Designing an antibody Fv against a Dysgonomonas DUF4286 family protein

This site asks a binder to match several kinds of chemistry at once. The target, a DUF4286 family protein from an unclassified Dysgonomonas, presents a run of aspartates, a pair of adjacent lysines and a nonpolar patch on its helices, so a side chain suited to one part may be out of place nearby.

Target sequence: MFIYNTTFHIDDDILDDGLVFLKKVYIPQALVSGELYEARLSFIHHQHEESGSSFSLQFRTQSVEDLNNWAQTDGFILQQKMVELFGNKMTGFNTLLEEIDFYK

Starting design: VH: EVQLQQSGPELEKPGASVKISCMASGYTFTEYFMNWVKQSNGKSLEWIGNIDTDDGSTRYNQKFKDKATLTVDKSSSTAYMQLKSLTSEDSAVYYCARYDVDPEKGTFSEYWGQGTSVTVSS VL: DIVMTQSPATLSVTPGDRVSLSCRASQSVGSGVHWYQQKSHESPRLLIKYNKRVGIPSRFSGSGSGSDFTLSINSVEPEDVGVYYCQNSYKGLRTFGSGTKLEIK

Folding the sequences together gives this model.
Amino acid sequence: MFIYNTTFHIDDDILDDGLVFLKKVYIPQALVSGELYEARLSFIHHQHEESGSSFSLQFRTQSVEDLNNWAQTDGFILQQKMVELFGNKMTGFNTLLEEIDFYK
Amino acid sequence: EVQLQQSGPELEKPGASVKISCMASGYTFTEYFMNWVKQSNGKSLEWIGNIDTDDGSTRYNQKFKDKATLTVDKSSSTAYMQLKSLTSEDSAVYYCARYDVDPEKGTFSEYWGQGTSVTVSS
Amino acid sequence: DIVMTQSPATLSVTPGDRVSLSCRASQSVGSGVHWYQQKSHESPRLLIKYNKRVGIPSRFSGSGSGSDFTLSINSVEPEDVGVYYCQNSYKGLRTFGSGTKLEIK
């Protein structure tokens, strides 16, 4: 089981539109193919003062192959849309996680 | 074709509550946030807050968090704003507005309702 | 709290004039200022977002960054009569200015 995490940083002057984009454009489009599923969006609390706001968006995926197929199709398109709307005021950093164990 | 039809004028007494509706048509209601804006007669516009029409999560201007409550009814494609404990300062025109992020055109757009007049008598 | 100060409060012009409407924020808001037009008895209309026109005549333009912003109309037409508001969305809060009324002499 893999978790595809993207940490988004959104500048203060576009925060509202950036969140609208994540919730109403990015997430719905990312889920269309079924290669990614179970989206979770979280606000990241920082211990230090910094400009902007950071968010973690996580999807589950069954395999690295599914993720790669998604990244070359929907992921590529979504990155282009984000750059067109916001330029460098909204950026993302990707991390692939493999779930080792789950404890309740 | 996008239309936001607001409920009609309200005349209320101080201390009462009022609930304004904004019925959406011409699009999929849950795909967009709904925003609410107050315009006092002869004064600048004030943003009240917004609501995610799908999950019902809200964000408020701090000035209005104890005055206004935003809700939605997905089955009727209708957003609501309730104003409580009315005073004469609440007399205004209230707008709903759909703010869009349009990735296909790389632009932004907005659609506004026609406004609802609320008058609080002394 | 960010205060958006618009000047002048009223601007009386002749058709064809070039005009500039000023908007000043009480602190830096980056380039996140937007401009609205409201004609008599109408809902507000978005003209410019992030200094870019939103489907409006090319005679309108927005400029500025930080705390000082300008809406320019390079040749005013009679249909431009109305009130113009600036608005910022800094840190996700939407704050409108007091408005500048544009009228024809």

All structures and binding outcomes here are computed rather than measured. Numbering is sequential along each chain and follows no antibody scheme. Binder residues are marked VH or VL, and unmarked residues belong to the target. Each variant is built on and compared with the reference, the best design so far, which is initially the starting design.

For VH D54->R / VH R59->Q / VL S31->D / VL S89->H, the call is that predicted binding is sharply down. VH Q59 gives up the arginine's salt bridge to D16, VL D31 loses the serine's hydrogen bonds to D13 and K89, and VH R54 leaves K24 as the binder shifts. VL H89 gains a hydrogen bond to the D13 backbone, but the swaps' separate effects are unknown.

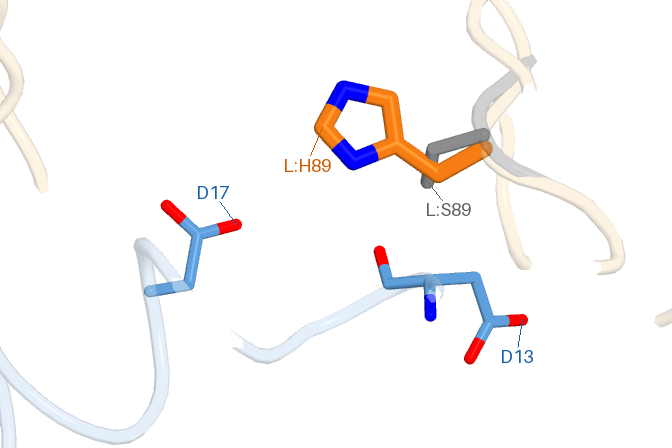
VL S89->H near target D13 and D17, with the old binder laid onto the new pose, the old side chain gray, the new one orange and target residues blue. Dashes in these pictures mark polar contacts in a single prediction; the text counts only contacts that most of the models share.

Under VL Y50->Q / VL G92->K, interaction is expected to be strongly disfavoured. In the reference, VL Y50 lies against I14 and D17 and hydrogen bonds to D17, while VL G92 skirts D12, L15 and D16. The variant cannot be placed reliably, so a missing ring or a crowding lysine are only possible causes.

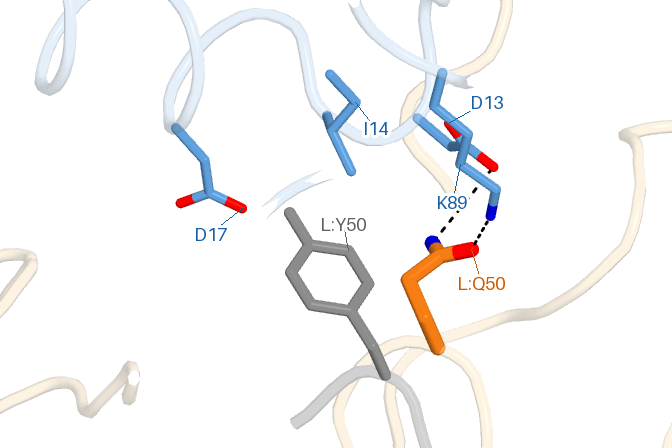
VL Y50->Q with target D13, I14, D17 and K89.

With VH F33->Y / VH V101->F, the modelled consequence for complex formation is a loss. The tyrosine keeps V20 and K24 and hydrogen bonds to K23. In CDR-H3, the phenylalanine keeps F21 and L85 but trades D17 and V20 for V25, which VH P103 loses. The ring may be too bulky there, though neither swap is isolated.

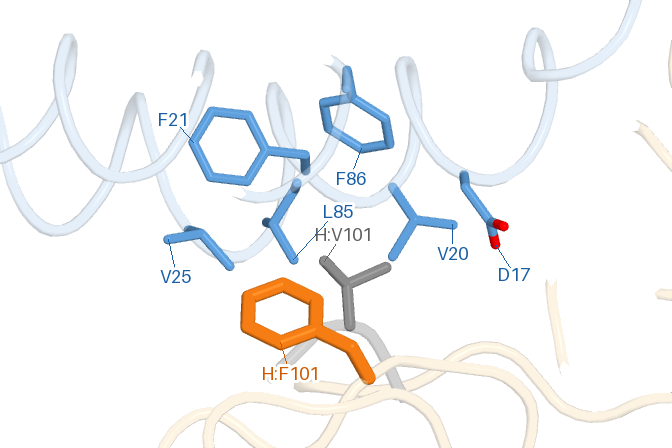
VH V101->F with target D17, V20, F21, V25, L85 and F86.

VH G106->N / VL S31->I raises predicted affinity and becomes the reference. Where the CDR-H3 glycine only grazes E84 and L85, asparagine rests against K81 and L85 and hydrogen bonds to E84 and the K81 backbone. In CDR-L1, isoleucine keeps the backbone hydrogen bond to D13 and leans on K89 instead of hydrogen bonding to it. Either could help: an amide suits an exposed helix, and lysine's long stem offers a nonpolar surface.

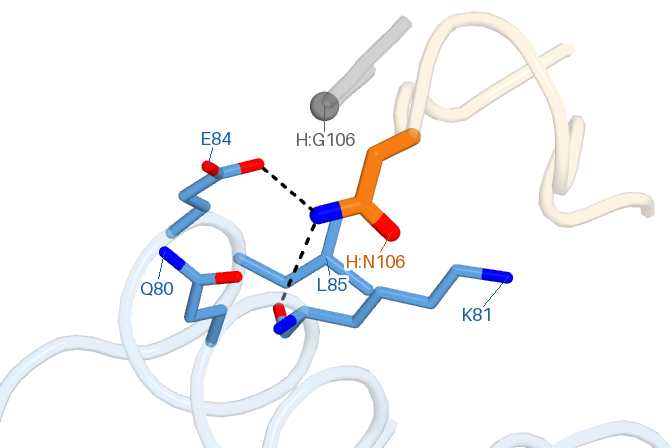
VH G106->N with target Q80, K81, E84 and L85.

For VH F33->Q / VH D55->W / VH T107->I / VL Y50->A, the computed effect on binding is highly unfavourable. The swaps remove the ring covering V20, K23 and K24, a salt bridge to K23 and the ring against I14 and D17, while VH T107 is only marginally near L85. No dependable complex emerges to show which loss matters most.

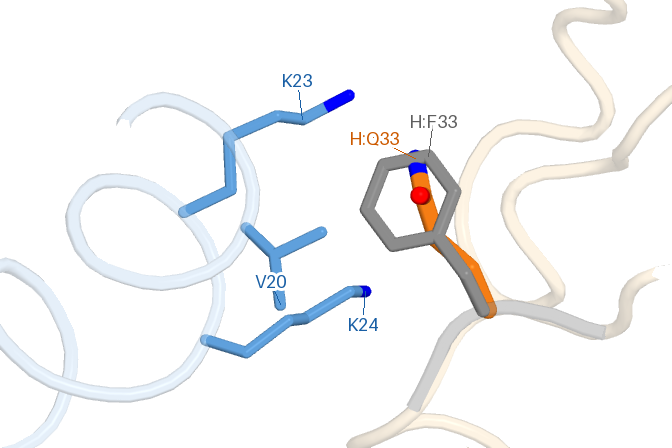
VH F33->Q, laid onto the reference pose, with target V20, K23 and K24.

For VL Y50->P, predicted binding is far down. Proline cannot supply the tyrosine's broad contact with I14 and D17 or its hydrogen bond, and the binder finds no settled position. The tyrosine looks important, although proline may also distort CDR-L2.

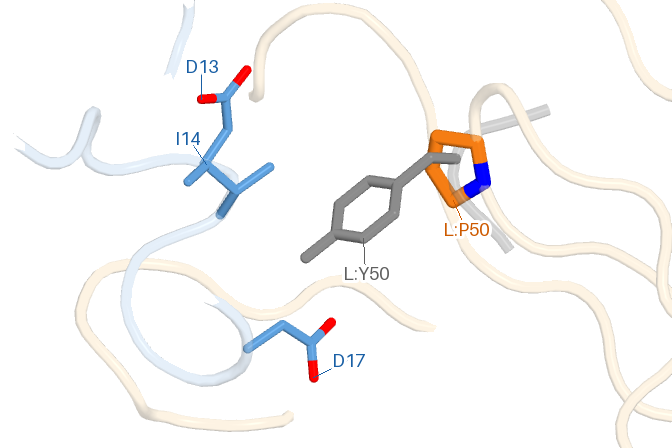
VL Y50->P, laid onto the reference pose, with target D13, I14 and D17.

Under VH V101->K / VH N106->F / VL I31->S / VL K52->D, modelled interaction is heavily disfavoured. VH K101 leaves V25 and L85 for K24, VH F106 loses the asparagine's hold on K81, E84 and L85, and VH F108 comes off D17 and L85. VL S31 recovers its hydrogen bond to K89, while VL D52 loses a faint contact with E84 and L85. CDR-H3 seems to disengage, perhaps because a charge suits the nonpolar patch poorly and phenylalanine's ring cannot replace an amide.

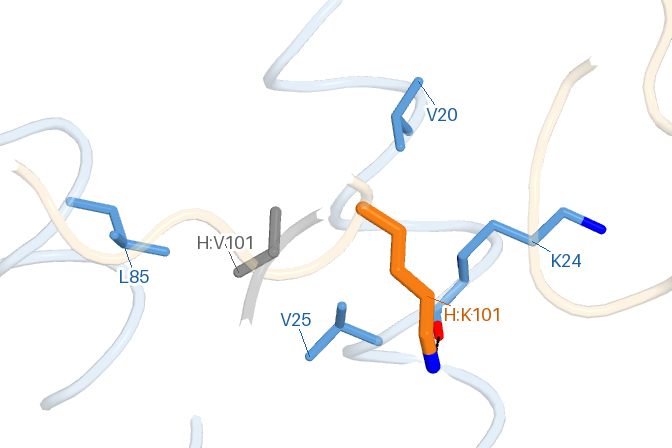
VH V101->K with target V20, K24, V25 and L85.

With VH F33->W / VH N106->T / VL G32->I / VL K49->Q, the prediction for complex formation is a large loss. The swaps enlarge residues beside V20 and D13, shorten the side chain reaching E84 and remove the framework charge paired with D17. Without a trustworthy structure, the cause stays open.

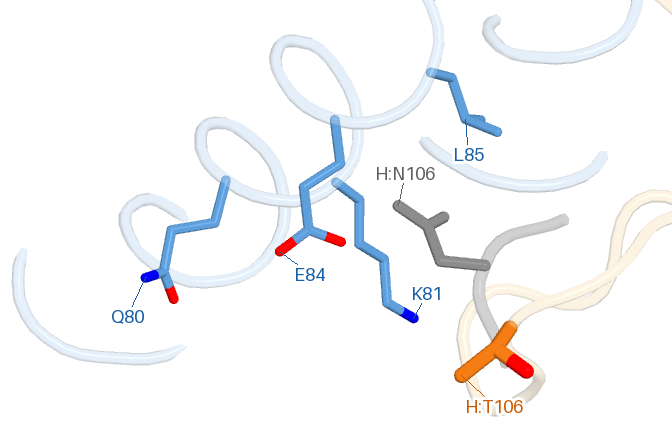
VH N106->T, laid onto the reference pose, with target Q80, K81, E84 and L85.

VH Y32->F / VH S57->R / VH Y99->E / VL Y50->S lowers expected affinity. VH F32 gains contact with V20 and K24, but VH F33 slides from the lysines to D16 and L19, and neither VH R57 nor VL S50 holds the target. VH E99 brings negative charge close to D16 and D17. That repulsion and the missing VL tyrosine are plausible costs.

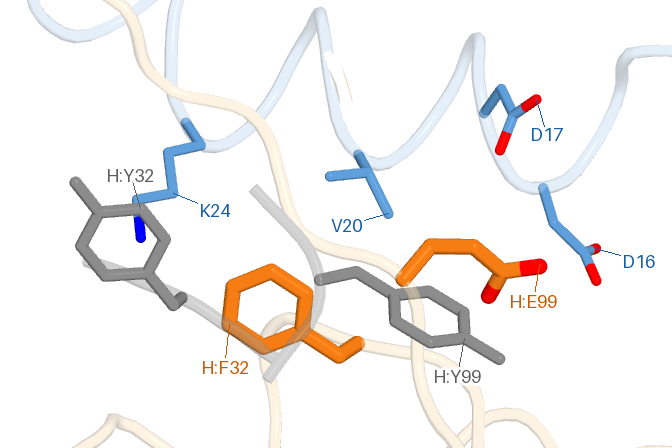
VH Y99->E / VH Y32->F with target D16, D17, V20 and K24.

For VH V101->I, the computed effect on binding is about neutral, so valine stays. Isoleucine keeps V25 and L85 and adds V20 and F21, but salt bridges from VH D55 to K23 and from VL R94 to D17 disappear. The changes may offset each other.

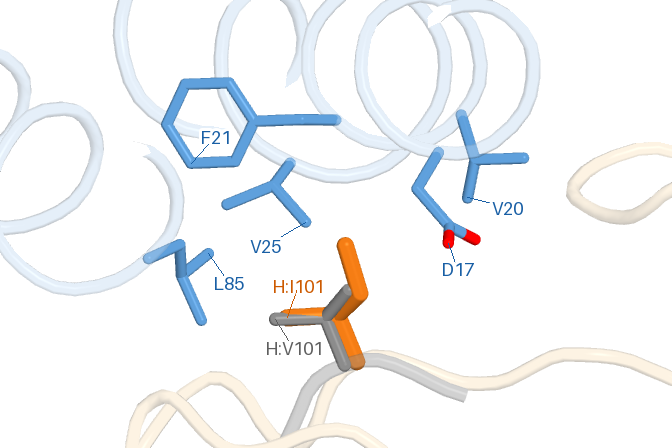
VH V101->I with target D17, V20, F21, V25 and L85.

For VH E31->K / VH F33->Y / VL G32->A / VL V54->L, predicted binding is up, and all these swaps enter the reference. VH Y33 keeps its ring on V20 and K24 and hydrogen bonds to K23, while the methyl of VL A32 meets D13, which glycine hardly reaches. VH K31 only brushes K24, as the glutamate does, and VL L54 stays off the target. Elsewhere, VH R59 pairs with D16, and VH D100 meets V20 while approaching the like-charged D17. No single swap can be credited, particularly as the same tyrosine appears in an earlier losing variant.

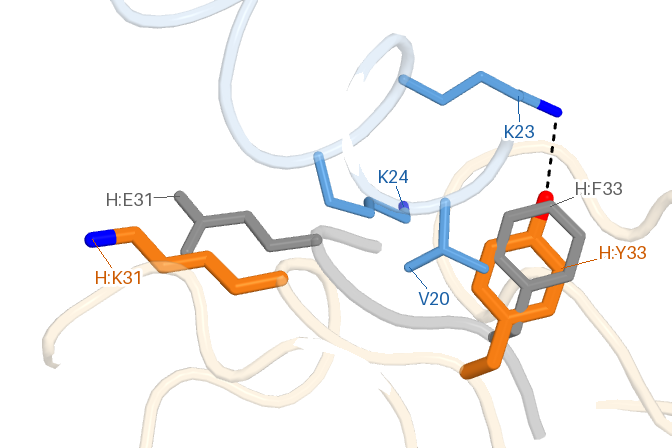
VH F33->Y / VH E31->K with target V20, K23 and K24.

Under VH E110->D, interaction is predicted to be favoured, and the swap is carried forward. Neither acid makes lasting contact with the target. VH P103 gains V25, while VH Y33 loses its hydrogen bond to K23 and VH F108 loses F86. These contacts do not explain the gain, which might come from a change in the shape of CDR-H3.

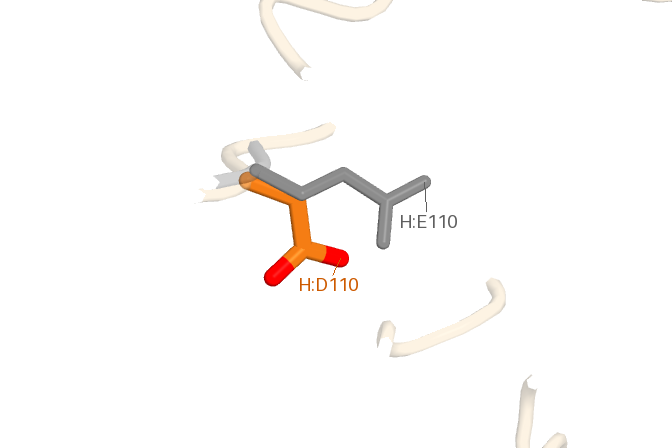
VH E110->D, with no target residue close enough to draw.

With VH V101->A, the modelled result for complex formation is a loss. Valine sits against D17 and V20, whereas alanine only skims L85, and VH N106 loses L85 and its bond to the K81 backbone. Despite new contacts elsewhere, a methyl is probably too small to seat the loop.

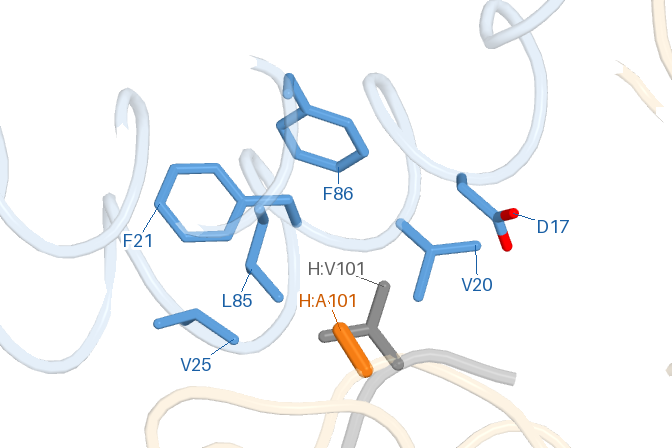
VH V101->A with target D17, V20, F21, V25, L85 and F86.

VH D52->G lowers predicted affinity. This CDR-H2 aspartate forms salt bridges with K23 and K24, while glycine scarcely reaches K24. VH D54 picks up K24, but VH D55 loses K23, suggesting that neighbouring acids cannot fully replace a carboxylate placed to serve both lysines.

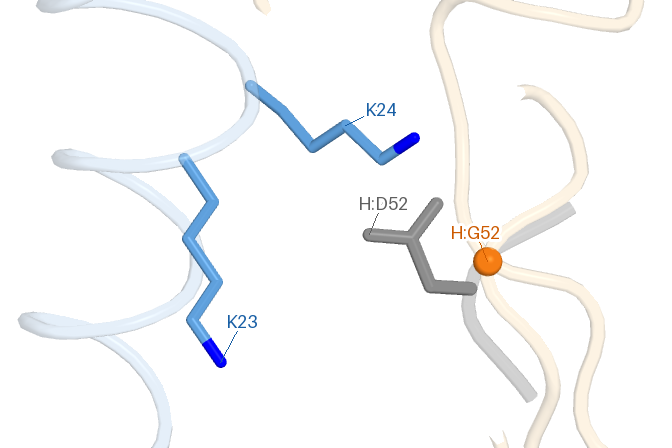
VH D52->G with target K23 and K24.

For VL Y90->F / VL R94->Y, the expected effect on binding is unfavourable. VL F90 still lies on D12 and D13 but lacks the hydroxyl that bonds to D12. VL Y94 replaces the salt bridge to D16 with a hydrogen bond and packing. Both CDR-L3 swaps plausibly weaken the polar match to the acidic stretch, though their shares are unknown.

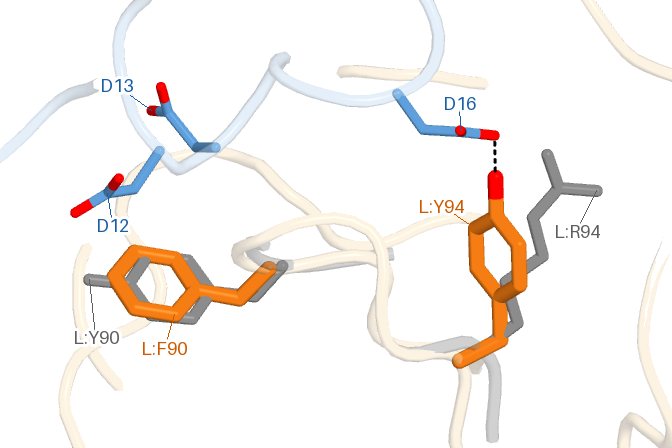
VL Y90->F / VL R94->Y with target D12, D13 and D16.

For VH D54->R, computed binding is steeply down. The aspartate makes only glancing contact with K24, yet the variant has no reliable placement. Arginine may repel the target's lysines or disturb the acidic loop facing them. This swap could also account for much of the first variant's loss.

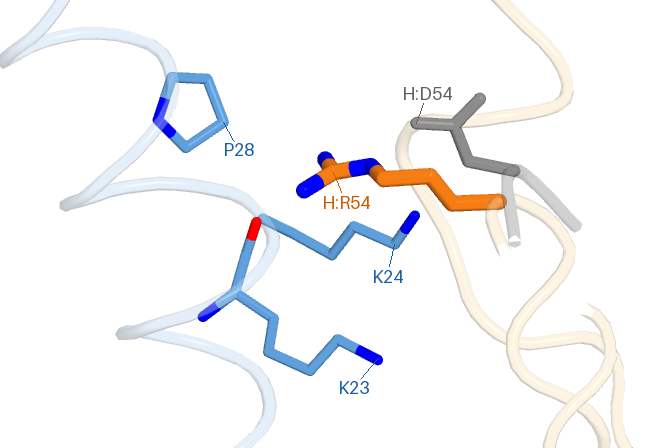
VH D54->R, laid onto the reference pose, with target K23, K24 and P28.

The best design carries VH E31->K / VH F33->Y / VH G106->N / VH E110->D / VL S31->I / VL G32->A / VL V54->L. It is predicted to bind far better than the start, with a confidently modelled interface.

Final design: VH: EVQLQQSGPELEKPGASVKISCMASGYTFTKYYMNWVKQSNGKSLEWIGNIDTDDGSTRYNQKFKDKATLTVDKSSSTAYMQLKSLTSEDSAVYYCARYDVDPEKNTFSDYWGQGTSVTVSS VL: DIVMTQSPATLSVTPGDRVSLSCRASQSVGIAVHWYQQKSHESPRLLIKYNKRLGIPSRFSGSGSGSDFTLSINSVEPEDVGVYYCQNSYKGLRTFGSGTKLEIK

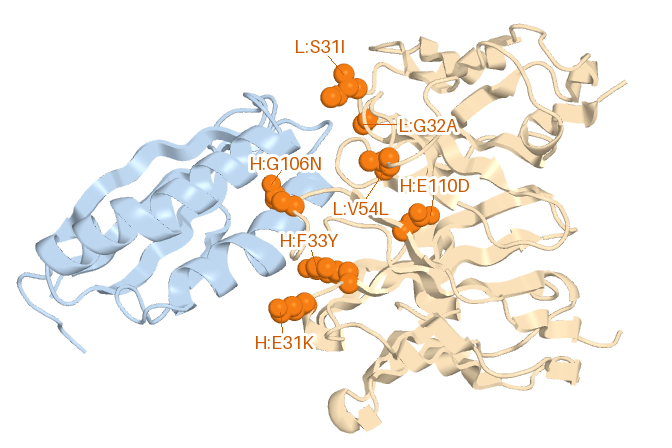
The whole final complex, with the target pale blue, the binder pale orange and side chains that differ from the start as orange spheres.

The predictions favour a binder that matches charge region by region. K23 and K24 call for acids at VH D52 and VH D55, supported by hydrogen bonds from VH S57 and the VH T30 backbone, with an aromatic ring at VH Y33 over V20 and K24. The acidic stretch from D12 to D17 calls for cations at VH R59, VL K49 and VL R94, and for rings with hydroxyls at VL Y50 and VL Y90. VL I31, VL A32 and VL K91 add close contact around D12 and D13.

On the helices, the predictions favour a medium, branched nonpolar residue at VH V101, where valine and isoleucine do about equally well, alongside packing from VH P103 and VH F108 and an amide at VH N106 for K81 and E84. They argue against arginine at VH D54, removing the VH D52 carboxylate, shrinking VH V101 and putting proline at VL Y50. Less certainly, because the swaps come in groups, they also disfavour other replacements of VL Y50, a bulky or charged residue at VH V101 and an acid at VH Y99.